# Substitutions in a nanobody against an ArsR family regulator

The target was an ArsR family transcriptional regulator from Halodesulfovibrio, possibly a single domain of the full protein. The site was a largely helical surface with adjoining loop and strand residues, mixing charged and nonpolar side chains.

Target sequence: MNNLTQTFKALSDQNRLRIIVTLMEYDELCACQFTELLGIAGATVSRHLGVLHNAGLVQSRKDGRWIFYSLSNTAASCRPVLDWIREEARSCPEVKEDMARLSKILACNPEEICRKQRTGA

Starting nanobody (VHH) sequence: ELQLVESGGGLVQAGGSLTVSCAASGDIFNDYIMGWSRQAPGKERELVAEIGYLGGTQYADTVKGRFTISRDNAKNTLYLQMNSLKPEDTAMYYCAARRPYTRSAPTHWGQGTQVTVSG

Here is the predicted structure of the unmutated complex.
Amino acid sequence: MNNLTQTFKALSDQNRLRIIVTLMEYDELCACQFTELLGIAGATVSRHLGVLHNAGLVQSRKDGRWIFYSLSNTAASCRPVLDWIREEARSCPEVKEDMARLSKILACNPEEICRKQRTGA
Amino acid sequence: ELQLVESGGGLVQAGGSLTVSCAASGDIFNDYIMGWSRQAPGKERELVAEIGYLGGTQYADTVKGRFTISRDNAKNTLYLQMNSLKPEDTAMYYCAARRPYTRSAPTHWGQGTQVTVSG
Repeated sequence: MNNLTQTFKALSDQNRLRIIVTLMEYDELCACQFTELLGIAGATVSRHLGVLHNAGLVQSRKDGRWIFYSLSNTAASCRPVLDWIREEARSCPEVKEDMARLSKILACNPEEICRKQRTGA
Repeated sequence: ELQLVESGGGLVQAGGSLTVSCAASGDIFNDYIMGWSRQAPGKERELVAEIGYLGGTQYADTVKGRFTISRDNAKNTLYLQMNSLKPEDTAMYYCAARRPYTRSAPTHWGQGTQVTVSG
């Protein structure tokens, strides 16, 4: 029961659900790209990614200074819940907006996105 | 078992348009990220476009603004609309499927459909 409770607690946030839905559609994103997508503070994005990581829902890899996040291999044990989220997300207007915004974000160099976030306070 | 069959290839003049289709059989089409790859003679196979279940798309830089990928999940069919075709778009076009939730290569491929752009 504890693992199940931790999973639902981690998913019980609008921004964390947006992160999960994004990672169901794309292989991986960095924190700067999530910051651009969600429109919230970078520190808050890092906290959300940390909560998802601690719950075993996302994993990360380093590439130099960059940290890229993806769905965890152990998230497969939660596949029925993830499938339900994906199905519900299909009709969600906020998800449609996120997918459209992601196409613009992914067209940009991640370094340019991070530079802009540092300078565009 | 997911099986993929491409159709709609052919000869087209430079600047023209063509749509290729991929019919999928099997119960699990909706579980896959679907995509198109192409291979020109003497070159490596390259990803052209991908589309996820929620409509999230990615395109190769060489085709952005000219090609549109779409999927009809009710008909298990994948499409690639190719506009403003160039001779360098000449290739065998392959339908491909890969599992979501992982960073994996495609696990299913079609036999391909030839697109030839003249002029």

Residues are numbered sequentially along each chain, not by an antibody scheme. At the start, the binder's CDR1 loop met target Arg86, CDR2 lay against target Glu25, Tyr26 and the helix carrying Arg90, and CDR3 reached target residues including Met24, Asp27 and Asp83. All structures and effects on binding described here were computed, not measured. Each mutant was compared with the parent sequence, meaning the best design up to that point.

## Tyrosine 101 to valine

Binder Tyr101, in CDR3, rested against target Met24, Leu71 and Arg79 and hydrogen-bonded to Asp83. The valine mutant ranked lower. Valine only grazed target Leu71, Ser72 and Asn73, suggesting that the position needed the reach of the ring, its hydroxyl, or both.

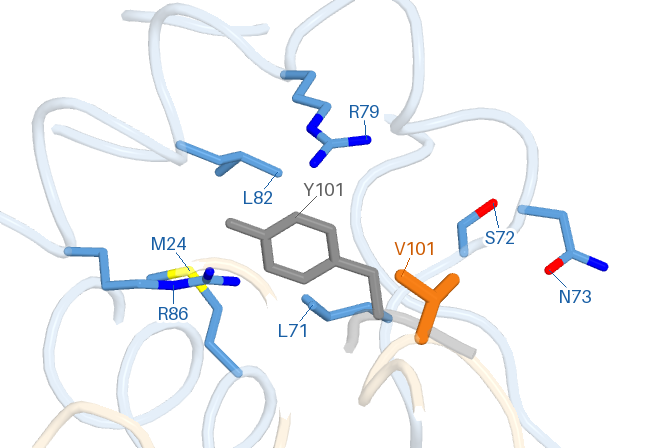
Tyrosine 101 to valine, with the old side chain gray, the new one orange, and target residues including Met24, Leu71 and Arg79 blue. These views use one predicted model apiece and draw its polar contacts as dashes; some don't hold up in repeat predictions, and the text doesn't count them.

## Arginine 99 to asparagine

Binder Arg99, also in CDR3, had no consistent contact with the target. Asparagine was predicted to be harmless but no improvement, so it was not kept. It found no partner either, and the contacts that shifted elsewhere brought no net benefit.

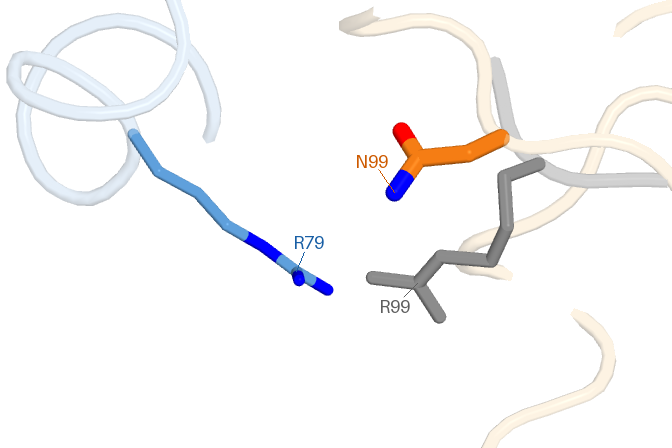
Arginine 99 to asparagine, shown with target Arg79.

## Arginine 98 to lysine

In CDR3, binder Arg98 formed a salt bridge with target Asp27. With lysine the ranking hardly moved, and arginine stayed. Lysine made the same bridge, so the positive charge probably mattered more than the shape of the group carrying it.

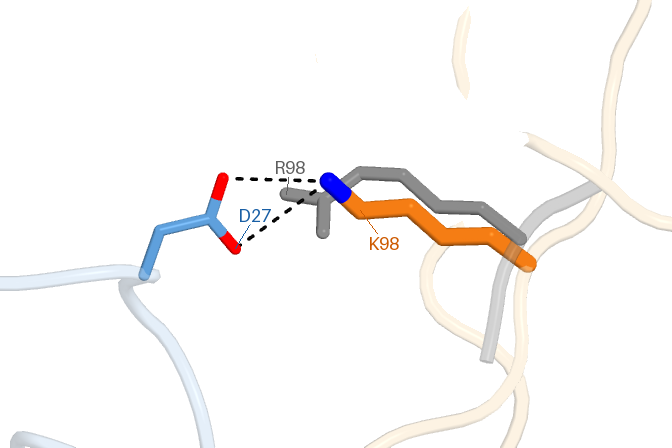
Arginine 98 to lysine, shown with target Asp27.

## Glycine 55 to leucine

Binder Gly55, in CDR2, only brushed target Glu25. The leucine mutant ranked level with the parent sequence and was set aside. Despite its size, leucine made the same marginal contact, apparently finding no surface to bury itself against.

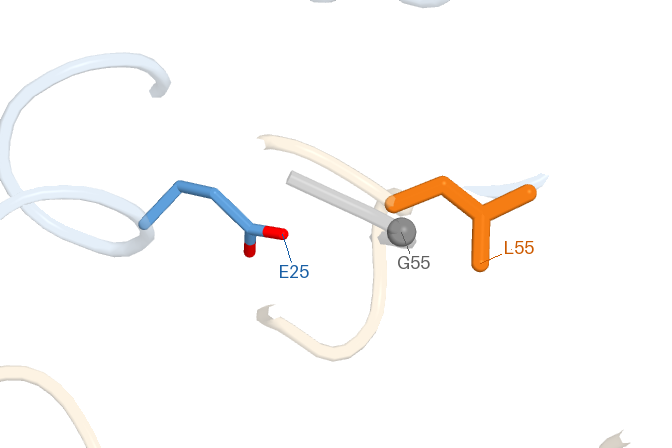
Glycine 55 to leucine, shown with target Glu25.

## Arginine 103 to leucine

Binder Arg103, in CDR3, lay along target Asp27, Glu28 and Arg61, forming a salt bridge with Glu28 while sitting near the like charge of Arg61. The substitution was predicted to be harmful. Leucine retained only the contact with target Asp27. Losing the bridge and the long polar side chain probably cost more than any relief from repulsion.

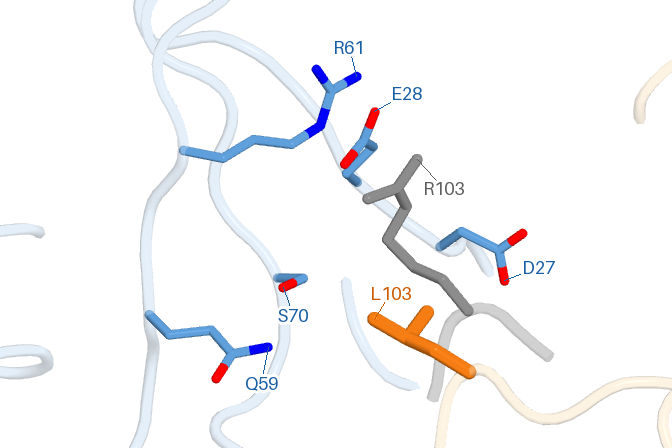
Arginine 103 to leucine, with target Asp27, Glu28 and Arg61.

## Threonine 57 to glutamate

Binder Thr57, in CDR2, made a backbone hydrogen bond to target Tyr26. Glutamate was predicted to be harmless, without earning a place in the parent sequence. The bond persisted, as might be expected of an interaction that did not use the side chain.

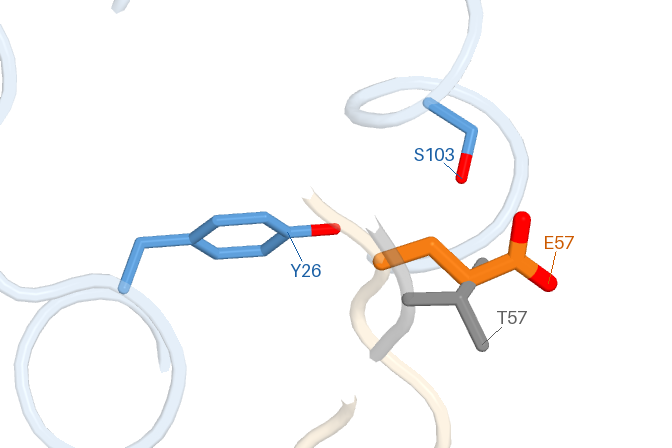
Threonine 57 to glutamate, with target Tyr26 and Ser103.

## Arginine 99 to glutamine

Binder Arg99, still without a steady partner on the target, was changed to glutamine. This mutant ranked about the same and was not carried forward. Like the shorter asparagine, glutamine made no lasting contact, so the position appeared indifferent in this parent sequence.

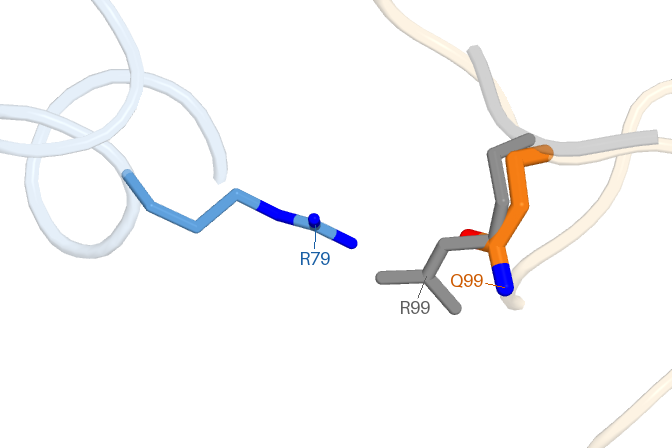
Arginine 99 to glutamine, shown with target Arg79.

## Leucine 54 to aspartate

Binder Leu54, in CDR2, nestled among target Glu25, Arg86, Ala89 and Arg90, with a backbone hydrogen bond to Glu25. The aspartate mutant ranked far lower. It could not be placed reliably on the target, leaving no new contacts to interpret. Nearby arginines might seem to invite an acid, but leucine probably used their nonpolar stems, and aspartate would also have brought a negative charge close to target Glu25.

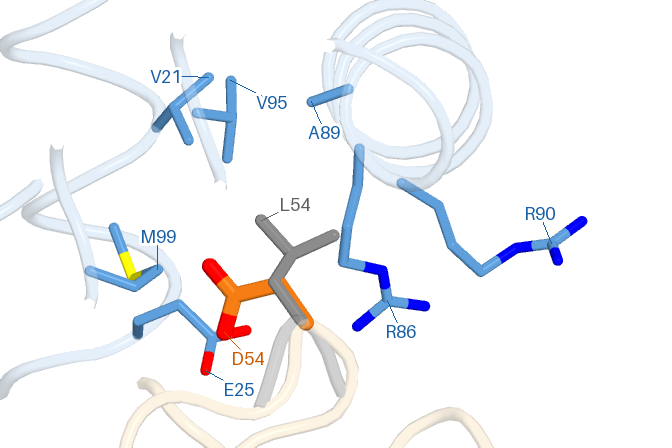
Leucine 54 to aspartate, laid onto the parent's pose, with target Val21, Glu25, Arg86 and Arg90.

## Glycine 52 to asparagine

Binder Gly52, in CDR2, made only glancing contact with target Glu25. Asparagine was predicted to be very harmful, and no dependable binding arrangement emerged. The old contact alone did not explain this. Glycine may have provided room, or a backbone conformation, that the neighbouring loop residues needed.

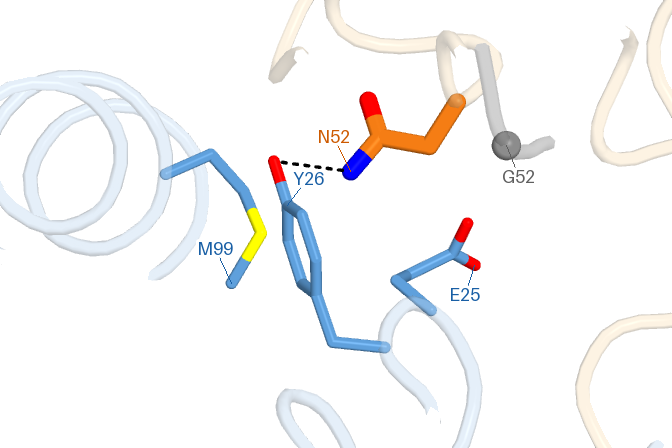
Glycine 52 to asparagine, with target Glu25, Tyr26 and Met99.

## Glycine 56 to alanine

Binder Gly56, in CDR2, contributed a backbone hydrogen bond to target Glu25. The alanine mutant ranked higher and became the parent sequence. Alanine kept the bond and settled against target Glu25, Met99 and Leu102, while the backbone bond of binder Thr57 moved from target Tyr26 to Ser103. The added methyl group probably filled a small hydrophobic recess that glycine had left empty.

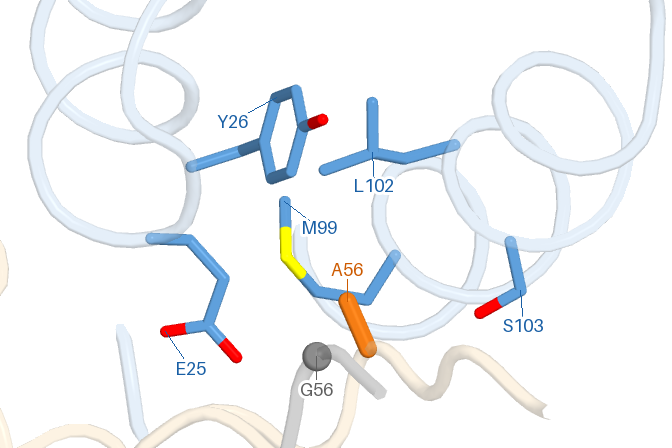
Glycine 56 to alanine, with target Glu25, Met99, Leu102 and Ser103.

## Leucine 54 to threonine

In the new parent sequence, binder Leu54 touched target Glu25, Arg86, Arg90 and Met99. Threonine sent the design far down the ranking, with no trustworthy placement on the target. Because threonine is uncharged, charge was unlikely to be the whole explanation for the aspartate result. Both residues are shorter and more polar than leucine.

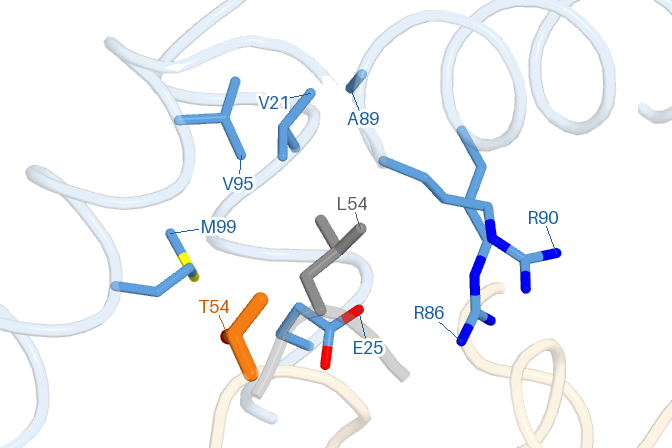
Leucine 54 to threonine, with target Glu25, Arg86, Arg90 and Met99.

## Tyrosine 53 to asparagine

Binder Tyr53, in CDR2, lay across target Arg86, Glu87 and Arg90, hydrogen-bonding to Glu87 and, through the backbone, to Glu25. The substitution was predicted to be harmless, though tyrosine was retained. Asparagine preserved the bond to target Glu25 and made hydrogen bonds to Arg90, which also gained a backbone bond from binder Asn30. These polar contacts may have compensated for the missing ring.

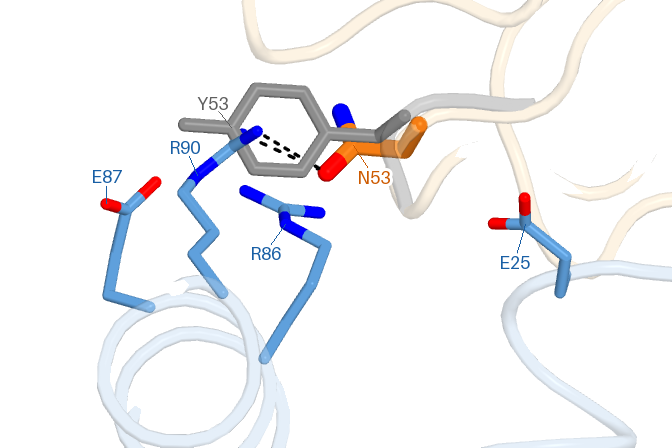
Tyrosine 53 to asparagine, with target Glu25, Arg86, Glu87 and Arg90.

## Arginine 99 to asparagine, alongside Ala56

By this stage, binder Arg99 sat near the like charge of target Arg79. Asparagine was predicted to be helpful and joined Ala56 in the parent sequence. It scarcely reached target Arg79, while binder Arg103 gained a contact with target Ser70. Relief of repulsion was the likely benefit. That would also explain why asparagine and glutamine had made no difference earlier, when the two arginines were not consistently close.

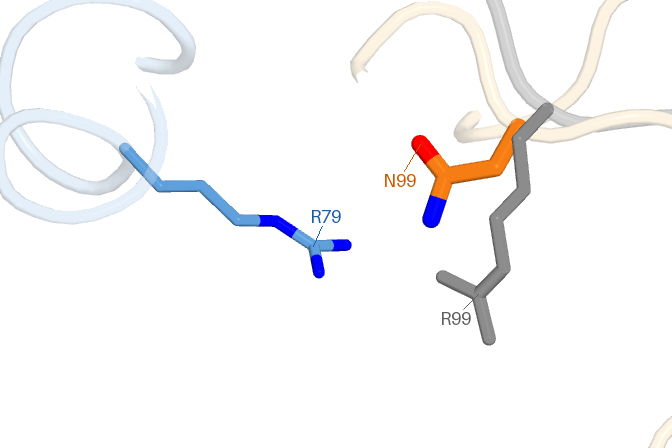
Arginine 99 to asparagine, drawn with target Arg79.

## Leucine 54 to histidine

Binder Leu54 was still surrounded by target Glu25, Arg86, Arg90 and Met99. Histidine ranked far below it. The ring contacted target Glu25, Arg90, Val95 and Met99, but binder Tyr53 lost its contact with target Arg86 and its bond to Glu87, and a salt bridge from binder Asp31 switched from target Arg79 to Arg90. Taken with aspartate and threonine, this flat, polar ring suggested a pocket suited to leucine's shape and hydrophobicity.

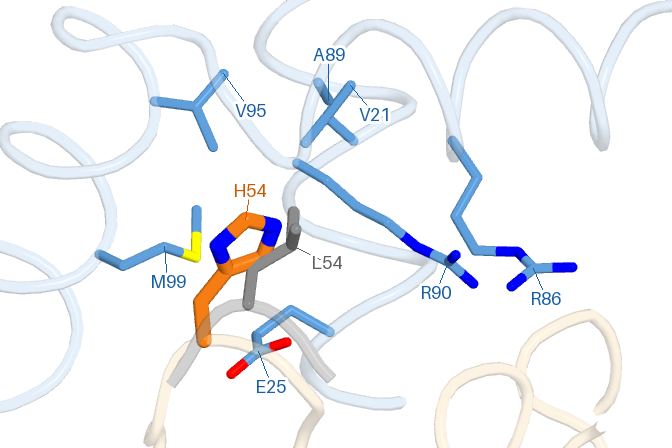
Leucine 54 to histidine, with target Glu25, Arg90, Val95 and Met99.

## Alanine 56 to phenylalanine

Binder Ala56 fitted against target Glu25, Met99 and Leu102. Enlarging it to phenylalanine was predicted to be strongly harmful. The ring additionally reached target Tyr26, Ser103 and Leu106, but binder Leu54 lost touch with target Arg86 and Met99, and binder Thr57 lost its bond to target Ser103. The bulk probably displaced CDR2, outweighing the extra surface covered.

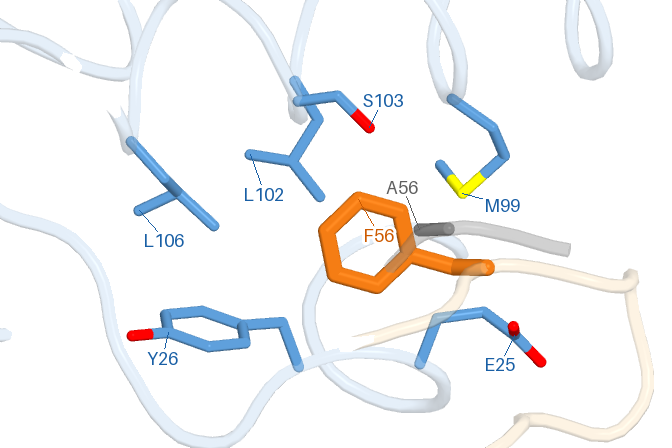
Alanine 56 to phenylalanine, with target Tyr26, Met99, Leu102 and Leu106.

## Alanine 56 to tyrosine

Tyrosine was next placed where binder Ala56 met target Glu25, Met99 and Leu102. The mutant ranked far lower. Tyrosine reached target Tyr26 and Leu106 but gave up Met99. Farther away, binder Lys64, Pro100 and Arg103 lost interactions with target Ala107, Met24 and Ser70, respectively, suggesting that a large ring here disturbed the seating of the whole nanobody.

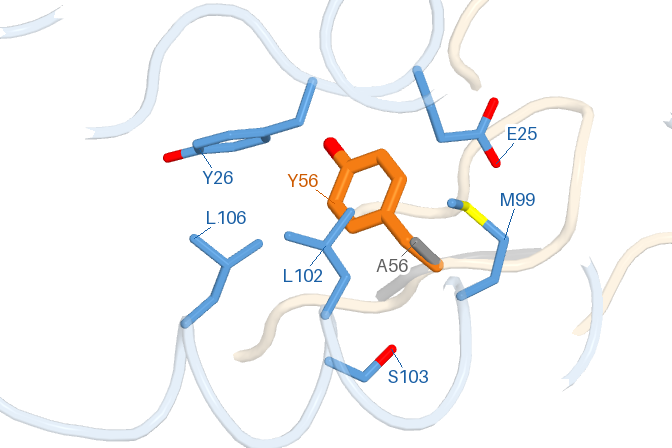
Alanine 56 to tyrosine, with target Glu25, Tyr26, Leu102 and Leu106.

## Glutamine 58 to alanine

Binder Gln58, in CDR2, leaned on target Tyr26 and hydrogen-bonded to it. Alanine ranked higher and was carried forward with Ala56 and Asn99. It exchanged those interactions for a nonpolar contact with target Leu106. An exposed hydrogen bond competes with water and may be worth little, and the smaller residue perhaps let the loop sit more comfortably against the helix.

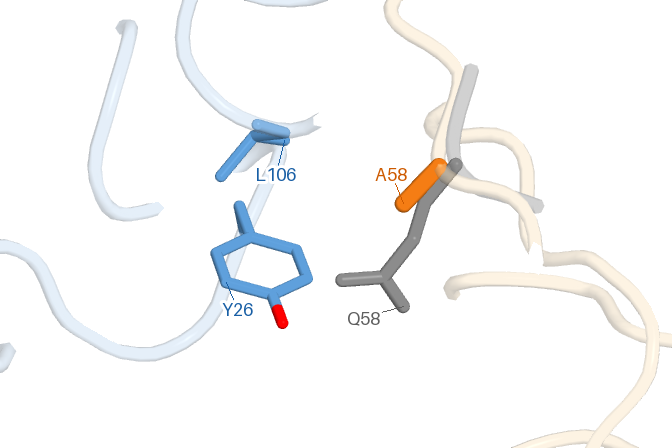
Glutamine 58 to alanine, with target Tyr26 and Leu106.

## Alanine 56 to tyrosine, alongside Ala58

In the updated parent sequence, binder Ala56 touched target Met99 and Leu102 and kept its backbone bond to Glu25. Tyrosine was again predicted to be very harmful. It reached target Tyr26 and Leu106, while binder Ala58 lost target Leu106, binder Ile33 lost target Glu25, and binder Asp31 lost its bridge to target Arg79. Trimming a nearby side chain had apparently not made room for a ring.

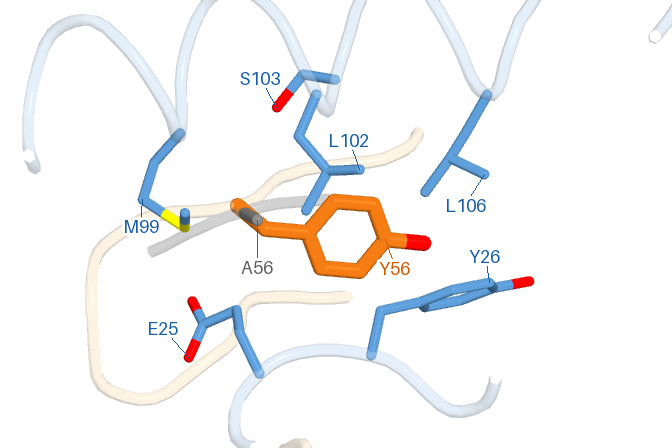
Alanine 56 to tyrosine, with target Tyr26, Met99, Leu102 and Leu106.

## Proline 100 to valine

Binder Pro100, in CDR3, rested on target Met24. The valine mutant ranked higher and was kept. Valine touched the same methionine, so the contacts did not explain the gain. Its branched side chain may have fitted better, or removing the proline ring may have eased the loop's backbone.

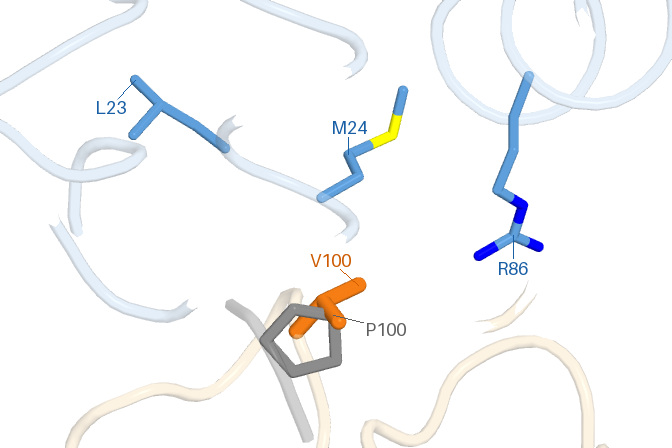
Proline 100 to valine, with target Leu23, Met24 and Arg86.

## The final design

The best design overall combined glycine 56 to alanine, glutamine 58 to alanine, arginine 99 to asparagine and proline 100 to valine. It ranked far higher than the starting nanobody, and its interface was predicted with confidence.

Final sequence: ELQLVESGGGLVQAGGSLTVSCAASGDIFNDYIMGWSRQAPGKERELVAEIGYLGATAYADTVKGRFTISRDNAKNTLYLQMNSLKPEDTAMYYCAARNVYTRSAPTHWGQGTQVTVSG

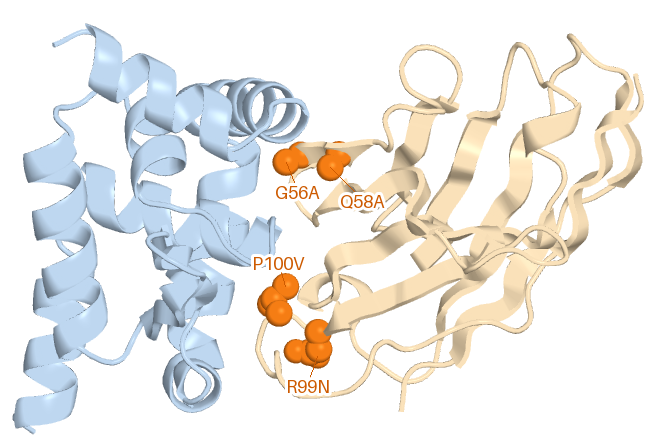
The whole final complex, with the target pale blue, the binder pale orange, and side chains that differ from the start as orange spheres.

## What this target wants from a binder

The predictions favored a closely fitted CDR2, with binder residues 53 to 56 making backbone hydrogen bonds to target Glu25. They preferred glycine at binder position 52, leucine at 54, and alanines at 56 and 58, the last three meeting the hydrophobic stripe of target Met99, Leu102 and Leu106. Binder positions 53, 55 and 57 each tolerated the one alternative tried.

In CDR3, the models favored a positive charge at 98 for target Asp27, a neutral residue at 99 near target Arg79, and valine at 100 against target Met24. They also preferred the long, hydrogen-bonding side chains of binder Tyr101 and Arg103, which finally engaged target Asp83 and Ser70, respectively.

The predictions argued against polar replacements for binder Leu54, aromatic rings at 56, added bulk at 52, and shorter aliphatic residues at 101 or 103. Overall, they favored small nonpolar contacts that left the rest of the interface in place.